# Refining a minibinder against a Marinobacter SOS cell division inhibitor

The target, an SOS cell division inhibitor from Marinobacter sp.: MSEALDALDRLMVRLEEALAREDWEQLGELNNRVGETVEPVMQALEQRQLAAADVQRRLQQLQRFCSEADARAREVREEASRALKSVNQNNSAARAYRNVSSGDAE

The starting design, a 94-residue minibinder: SDDEEIIEELAEERRREIRELRRLLREVERGEVPADRLLVLILRSRIKKLYFDGLYQLIVAAREDADAEERAEIYEEILRDVRRIDRRVERLKR

A model of the two together, with the target as the first chain:
């Protein structure tokens, strides 16, 4: 069992846990470690110490994770933006802009 | 061959994603889009996906007998683009 693959598998578990909790700070920190964790895996593959299929499977998991994290973070960001826009429209601070904002309801 | 066609399609998709990411990054750098914490994480996630897409492509190419020098050149090109973009994203942090 490769130490590099084990380290990557452990990092993947931490990434998935952080995303499930929506712990964006932890996700940011773990993402910084992804490159340094993957590089030894690629070196071991080049030295023929790992099967290509095993590495491909992990890369696919990482690709899917990145897509899921991107999509989830964008959803959260959009929800926050819509909530802020709604508060401003209701709070009189946007009275001068109320007509423009109500036209943007969609 | 079919495999060469697949590799070229993956490379073209990666180039498109790089252009879109650079466009978004330029908008953020100009202040047209706020660089909040979630946007920075989104940018970093997309950069990481580009890196993994490139590595996956390299493994496919290796299975189709691309030689080691050709693989190394593709790898270094991917790393250069990813590193340049990542440094720009890091500068967005206040």
């Amino acid at each position: 069992m490769s130490e590099a693959l084990d380290a990557l598998d452990r990092l993947m578990v931490r990434l998935e846990e952080a995303l499930a909790r929506e712990d964006w700070e932890q996700l940011g920190e773990l993402n910084n470690r992804v490159g340094e964790t993957v590089e030894p895996v690629m070196q071991a593959l080049e030295q023929r110490q790992l099967a290509a299929a095993d590495v491909q499977r992990r890369l696919q998991q990482l690709q899917r994770f990145c897509s899921e994290a991107d999509a989830r973070a964008r959803e959260v960001r959009e929800e926050a933006s819509r909530a802020l826009k709604s508060v401003n429209q209701n709070n009189s601070a946007a009275r001068a802009y109320r007509n423009v904002s109500s036209g943007d309801a969609e | 061959s079919d495999d060469e066609e697949i590799i070229e399609e993956l490379a073209e998709e990666r180039r498109r994603e790089i252009r879109e990411l650079r466009r978004l990054l330029r908008e953020v750098e100009r202040g047209e889009v706020p660089a909040d914490r979630l946007l920075v994480l989104i940018l970093r996630s997309r950069i990481k996906k580009l890196y993994f897409d490139g590595l996956y492509q390299l493994i496919v190419a290796a299975r189709e007998d691309a030689d080691a020098e050709e693989r190394a050149e593709i790898y270094e090109e991917i790393l250069r683009d990813v590193r340049r973009i990542d440094r720009r994203v890091e500068r967005l942090k206040r």

The site is a helical surface of the target, running from W24 and R77 at one end, past V34, L62 and C66, to M42, L45 and Q56 at the other. The binder lays its second helix along this surface, with further contacts from the preceding loop and from helix 3.

None of these binders has been made or tested, so all structures and binding effects are predictions. Each trial changes the best design so far, called the reference, and is compared with it.

## Trial 1

Q: What does L55F do to the starting design?

A: Predicted binding is greatly reduced. In helix 2, binder L55 rests against target M42 and L59. With phenylalanine there, the binder has no reliable placement on the target. Both side chains are hydrophobic, so the likely problem is shape: a broad, rigid ring may not fit where leucine does. The change is dropped.

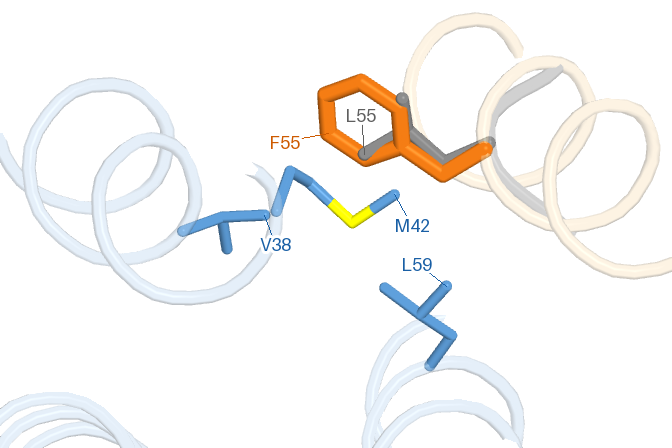
L55F beside target V38, M42 and L59, with the old side chain in gray, the new one in orange and target residues in blue. Dashes in these pictures mark polar contacts in a single prediction; the text counts only contacts that most of the models share.

## Trial 2

Q: How does the design respond to R46V?

A: R46V sharply reduces predicted binding. Binder R46, in helix 2, lies against target D70, and the valine variant yields no trustworthy complex. A long, positive side chain suits an acidic neighbour, and valine probably lacks both the reach and the charge. Arginine stays.

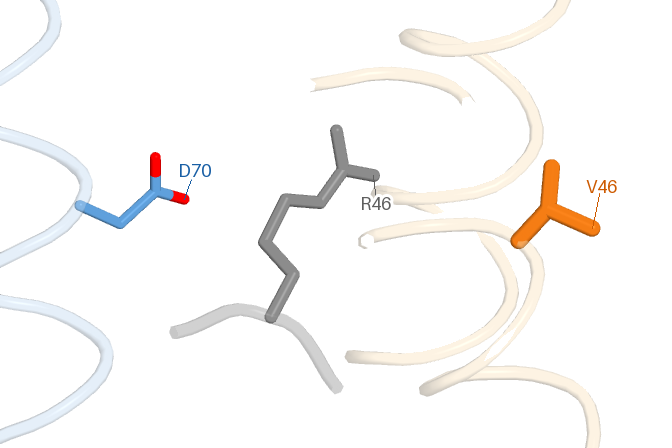
R46V near target D70, with the variant laid onto the earlier design's pose.

## Trial 3

Q: What follows from L41K+R44I+F52I, all in helix 2?

A: Predicted binding is reduced by a wide margin. In the reference, binder L41 meets target W24 and L27, binder R44 grazes target N32, and binder F52 sits against target V34, L62 and C66. The variant cannot be placed with confidence. A charged lysine facing hydrophobic residues is a plausible cause, but the trial does not separate the changes. None is kept.

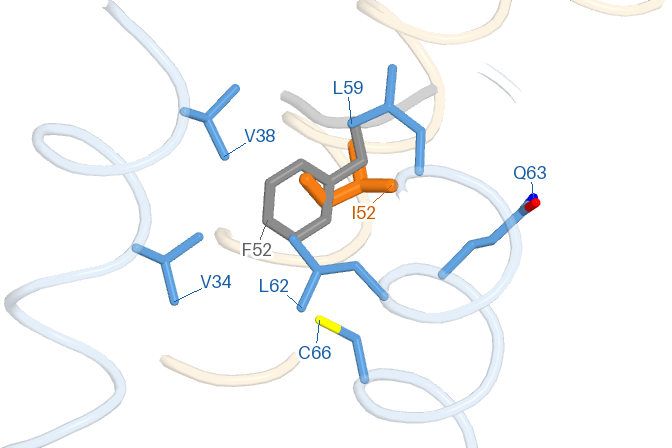
F52I among target V34, V38, L59, L62, Q63 and C66.

## Trial 4

Q: How does D36Q+L41Y+K48N compare with the reference?

A: It strongly reduces predicted binding and is set aside. Binder D36, in the loop, forms a salt bridge with target R77, while binder L41 touches target W24 and L27 and binder K48 touches target V34. The variant has no dependable bound structure. Glutamine removes the loop's charge pairing, tyrosine adds bulk, and asparagine shortens the reach toward V34. Any of these could contribute.

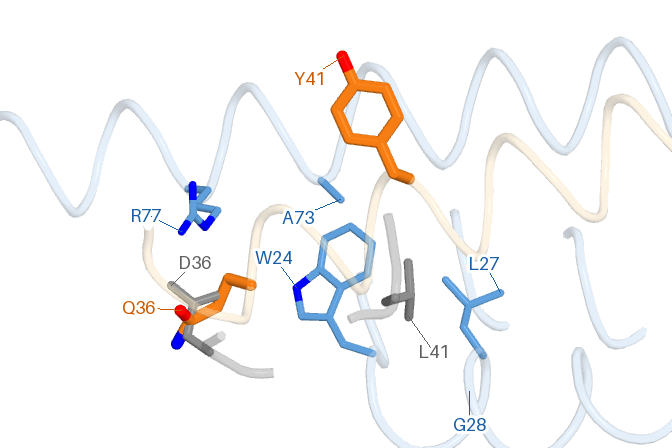
L41Y and D36Q near target W24, L27, G28, A73 and R77, with the variant laid onto the earlier design's pose.

## Trial 5

Q: What is the effect of P34F+L38I+F52A?

A: The result is a large reduction in predicted binding. Binder P34 makes a backbone hydrogen bond to target R77, and binder L38 nestles against target W24, V76 and R77. Alanine at binder position 52 removes most of the side chain facing target V34, L62 and C66. No convincing complex emerges, and the fault could lie at either patch or both. The starting design remains the reference.

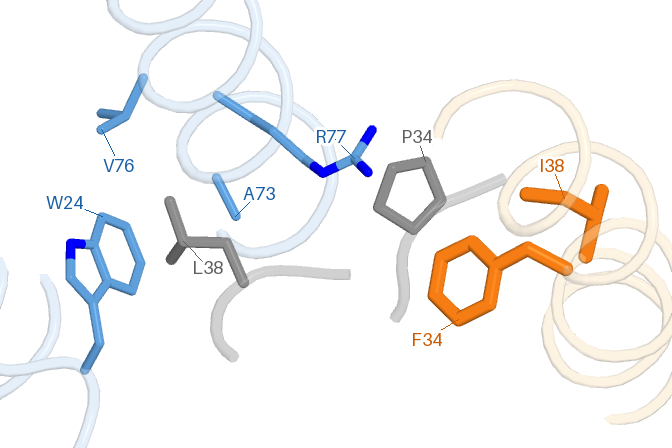
L38I and P34F near target W24, A73, V76 and R77, with the variant laid onto the earlier design's pose.

## Trial 6

Q: What happens with R37H+R44K+K48Q, all in helix 2?

A: Predicted binding is greatly improved. Binder position 37 gives up a salt bridge with target E25 and now just brushes target W24. Binder K44, like the arginine before it, only skims target N32. Binder Q48 keeps the contact with target V34 and adds a hydrogen bond to the backbone of target N31.

Glutamine's amide, on a fairly long arm, offers a reasonable explanation, though no change is isolated here. All three enter the new reference.

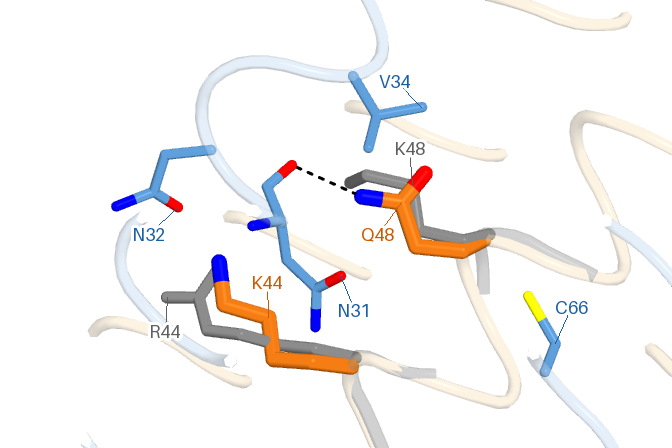
K48Q and R44K beside target N31, N32, V34 and C66.

## Trial 7

Q: How does Y51I fare?

A: Y51I reduces predicted binding heavily. Binder Y51, in helix 2, leans on target V38, whereas isoleucine finds no lasting contact. Binder S45 also loses its hydrogen bond to the backbone of target C66, and binder R46 loses its packing against target D70. The shorter, branched side chain seems unable to span the gap, which may unsettle the helix. Tyrosine stays.

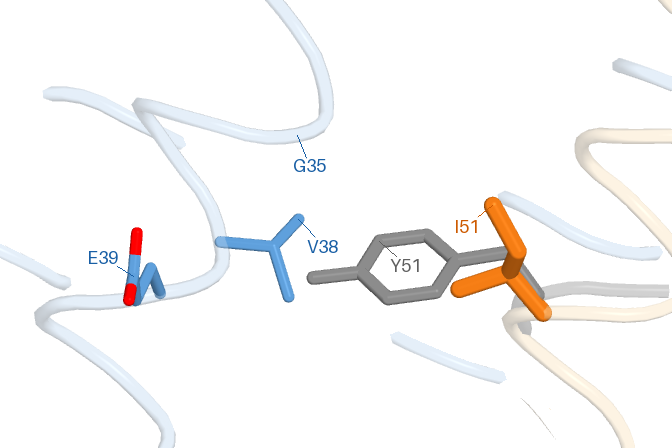
Y51I near target G35, V38 and E39.

## Trial 8

Q: What does L38P do, early in helix 2?

A: Predicted binding is much reduced, and the change is discarded. Binder L38 reaches target W24, V76 and R77, but proline retains only R77. In the binder's loop, the P34 hydrogen bond and the D36 packing against that arginine disappear, as does the bond from binder S45 to target C66. Proline offers less hydrophobic surface and lacks a backbone NH, so it may both weaken packing and distort the start of the helix.

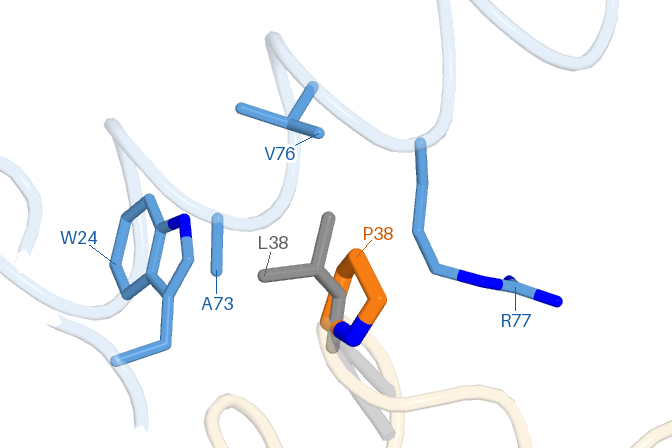
L38P beside target W24, A73, V76 and R77.

## Trial 9

Q: What comes of L55G?

A: This change greatly reduces predicted binding. Glycine removes the binder side chain that meets target M42 and L59, and the bound arrangement becomes uncertain. It may also loosen the helix. Together with L55F, this suggests that the spot suits a medium-sized hydrophobic residue. Leucine is retained.

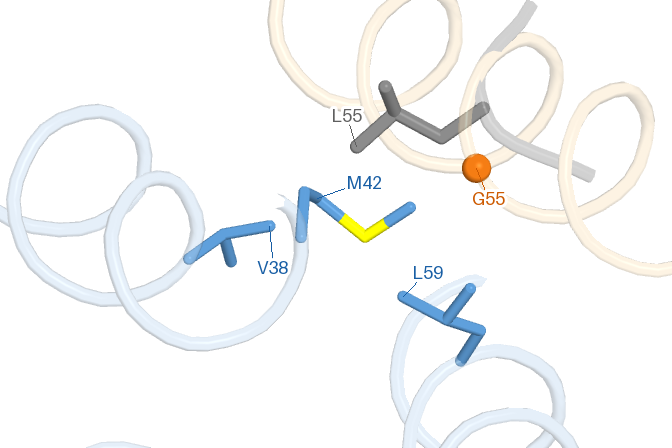
L55G near target V38, M42 and L59.

## Trial 10

Q: How does the design respond to D53G?

A: Predicted binding is essentially unchanged. Binder D53, in helix 2, hydrogen-bonds to target Q63, which glycine hardly reaches. The bond from binder S45 to target C66 also goes, but binder K49 gains a hydrogen bond to target S67 and binder F52 gains contact with target L59. The bond to Q63 appears dispensable, or the gains offset it. The reference keeps D53.

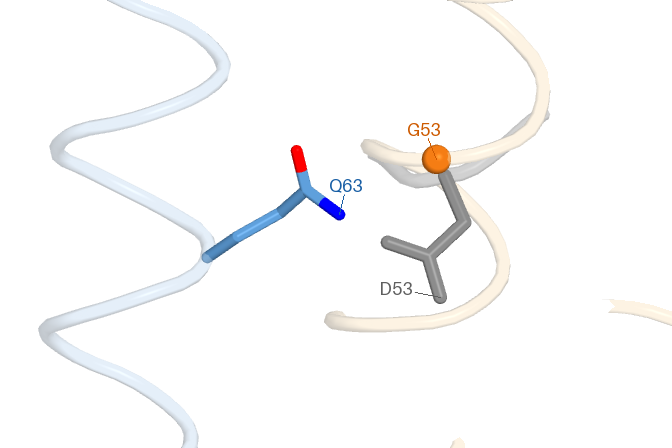
D53G beside target Q63.

## Trial 11

Q: What is the effect of S45M, midway along helix 2?

A: S45M improves predicted binding and is carried forward. The binder trades serine's hydrogen bond to the backbone of target C66 for methionine's contacts with target N31 and A69. Binder Q48 also gains packing and a hydrogen bond with N31. The long, flexible side chain probably fills space that serine leaves open, which can be worth more than a polar bond.

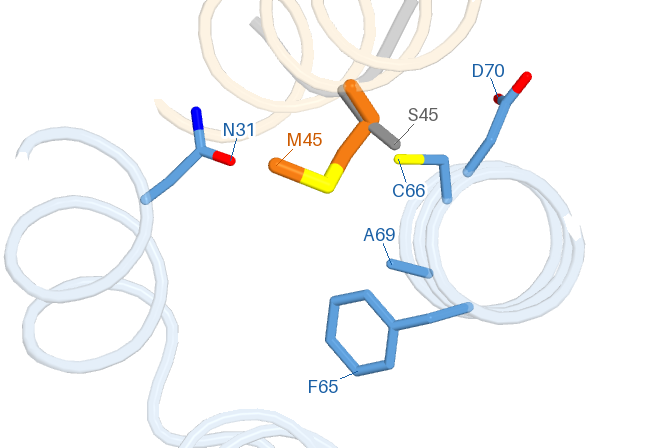
S45M among target N31, F65, C66, A69 and D70.

## Trial 12

Q: What happens with D81K, in helix 3?

A: Predicted binding is sharply reduced. Neither residue at binder position 81 holds a contact with the target, yet the interface shifts. Binder P34 loses its bond to target R77, and binder Q48 its packing against target N31 and V34. Meanwhile binder M45 picks up target F65 and C66, and binder R63 picks up target A52. The charge reversal may disturb the binder's own fold, but the contacts do not establish a cause. Aspartate stays.

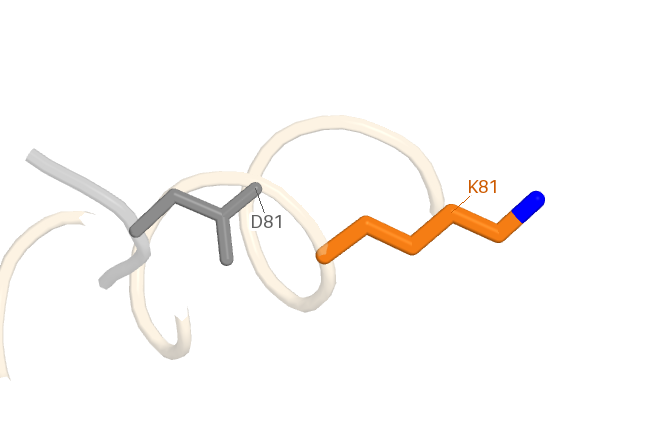
D81K, with the old binder laid onto the new pose and no target residue close enough to draw.

## Trial 13

Q: How does Y56W compare with the reference?

A: Predicted binding is improved, and the variant becomes the reference. In helix 2, binder Y56 lies across target Q56, L59 and Q60 and hydrogen-bonds to Q60. Tryptophan keeps the same neighbours without that bond. No new partner explains the gain, though the larger ring may cover this patch more fully.

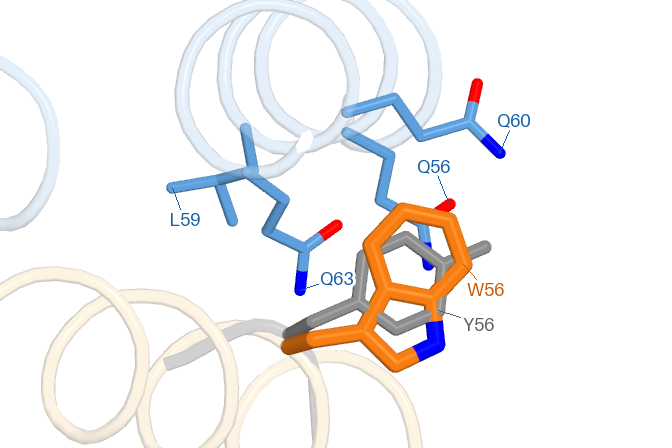
Y56W near target Q56, L59, Q60 and Q63.

## Trial 14

Q: What does R30N do, in helix 1?

A: It leaves predicted binding about unchanged. Binder position 30 makes no persistent contact with the target as either arginine or asparagine, so its length and charge seem to matter little. The change is not adopted.

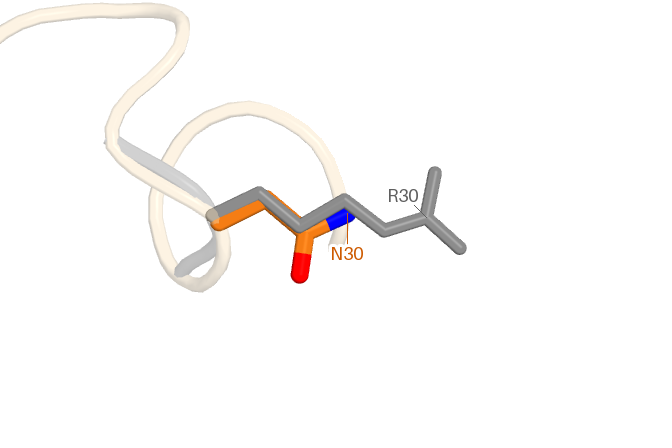
R30N, with no target residue close enough to draw.

## Trial 15

Q: How does P34A fare in the loop?

A: Predicted binding is effectively unchanged. Binder A34 makes the same backbone hydrogen bond to target R77 as proline does. A bond made through the main chain can survive a side-chain swap, which probably accounts for the tolerance. The reference keeps proline.

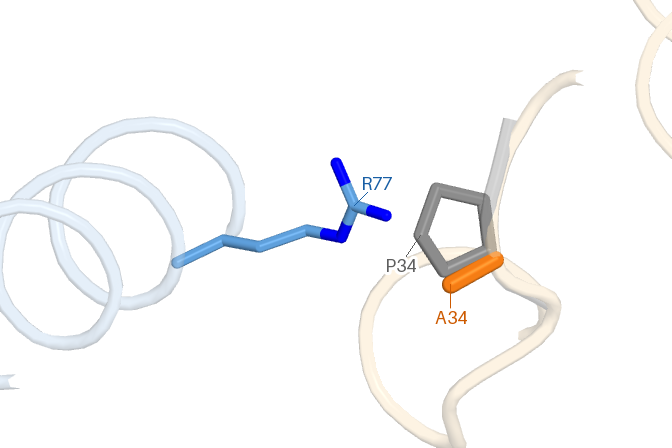
P34A beside target R77.

## Trial 16

Q: What follows from F52L?

A: With F52L, predicted binding is roughly unchanged. Binder F52 touches target V34, L59, L62, Q63 and C66, while leucine holds only L62 and Q63. Binder Y51 gains contact with target G35, and binder K49 loses target C66. Leucine apparently supplies enough hydrophobic bulk, so loss of the ring alone is unlikely to explain trials 3 and 5. Phenylalanine stays.

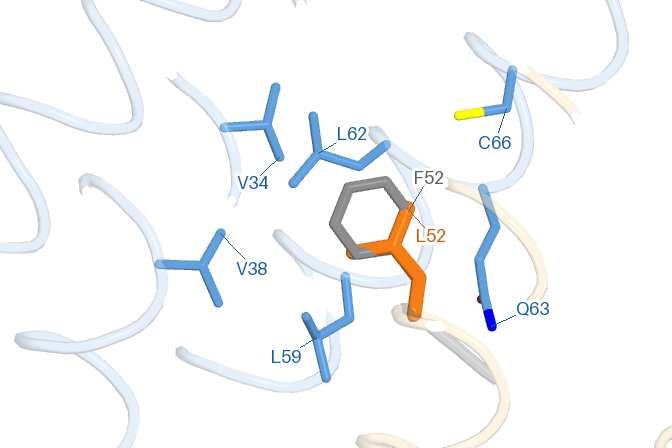
F52L among target V34, V38, L59, L62, Q63 and C66.

## Trial 17

Q: What comes of I59N, late in helix 2?

A: I59N reduces predicted binding and is dropped. Binder I59 fits against target M42, L45, V55 and Q56, whereas asparagine reaches only M42. Binder L41 loses target L27, and binder Q48 loses packing against target N31 and V34. New contacts from binder M45 to target C66 and D70, and from binder V60 to target Q56, do not compensate. A polar amide is probably a poor match for this largely hydrophobic patch.

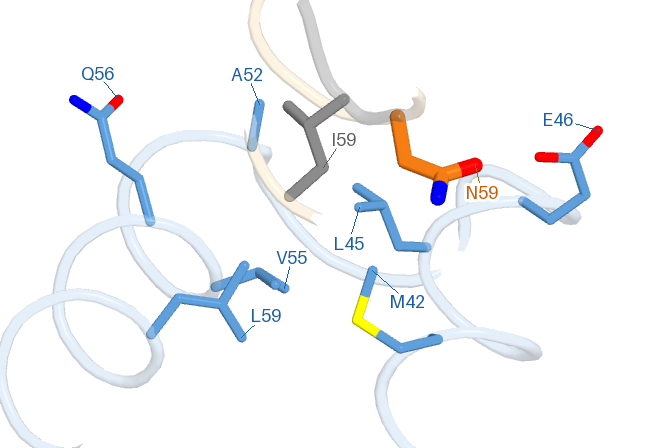
I59N near target M42, L45, E46, A52, V55, Q56 and L59.

## The resulting design

The best design is the one from trial 13. It carries R37H+R44K+S45M+K48Q+Y56W, its interface is modelled with confidence, and its predicted binding is greatly improved over the start.

Its sequence: SDDEEIIEELAEERRREIRELRRLLREVERGEVPADHLLVLILKMRIQKLYFDGLWQLIVAAREDADAEERAEIYEEILRDVRRIDRRVERLKR

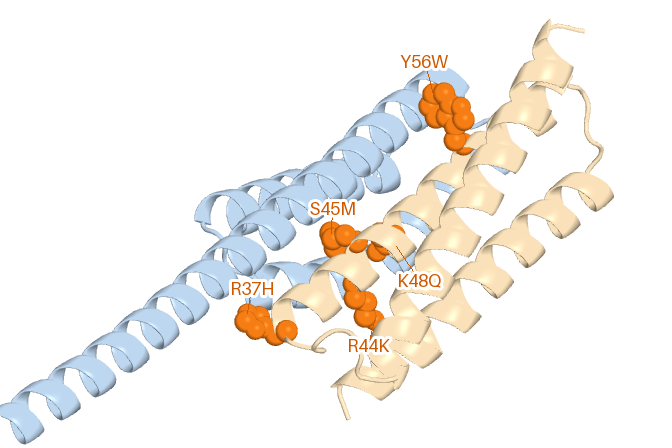
The whole final complex, with the target in pale blue, the binder in pale orange and the side chains that differ from the start as orange spheres.

## What this target wants from a binder

The predictions favor a helix with a well-fitted hydrophobic face. Binder L38 and L41 cover the area around target W24, binder Y51 reaches target V38, and binder L55 and I59 meet the patch around target M42. Larger side chains are favored at two binder positions: methionine at 45 and tryptophan at 56, each at the cost of a hydrogen bond. Position 52 accepts phenylalanine or leucine.

Among polar residues, the predictions favor binder R46 opposite target D70. They also favor binder Q48 beside target N31, although its support comes only in combination with H37 and K44. Binder positions 30, 34 and 53 tolerate asparagine, alanine and glycine, respectively.

In the binder, the predictions argue against proline at 38, valine at 46, isoleucine at 51, phenylalanine or glycine at 55, and asparagine at 59. They also disfavor lysine at 81, a reminder that a residue need not touch the target to affect predicted binding.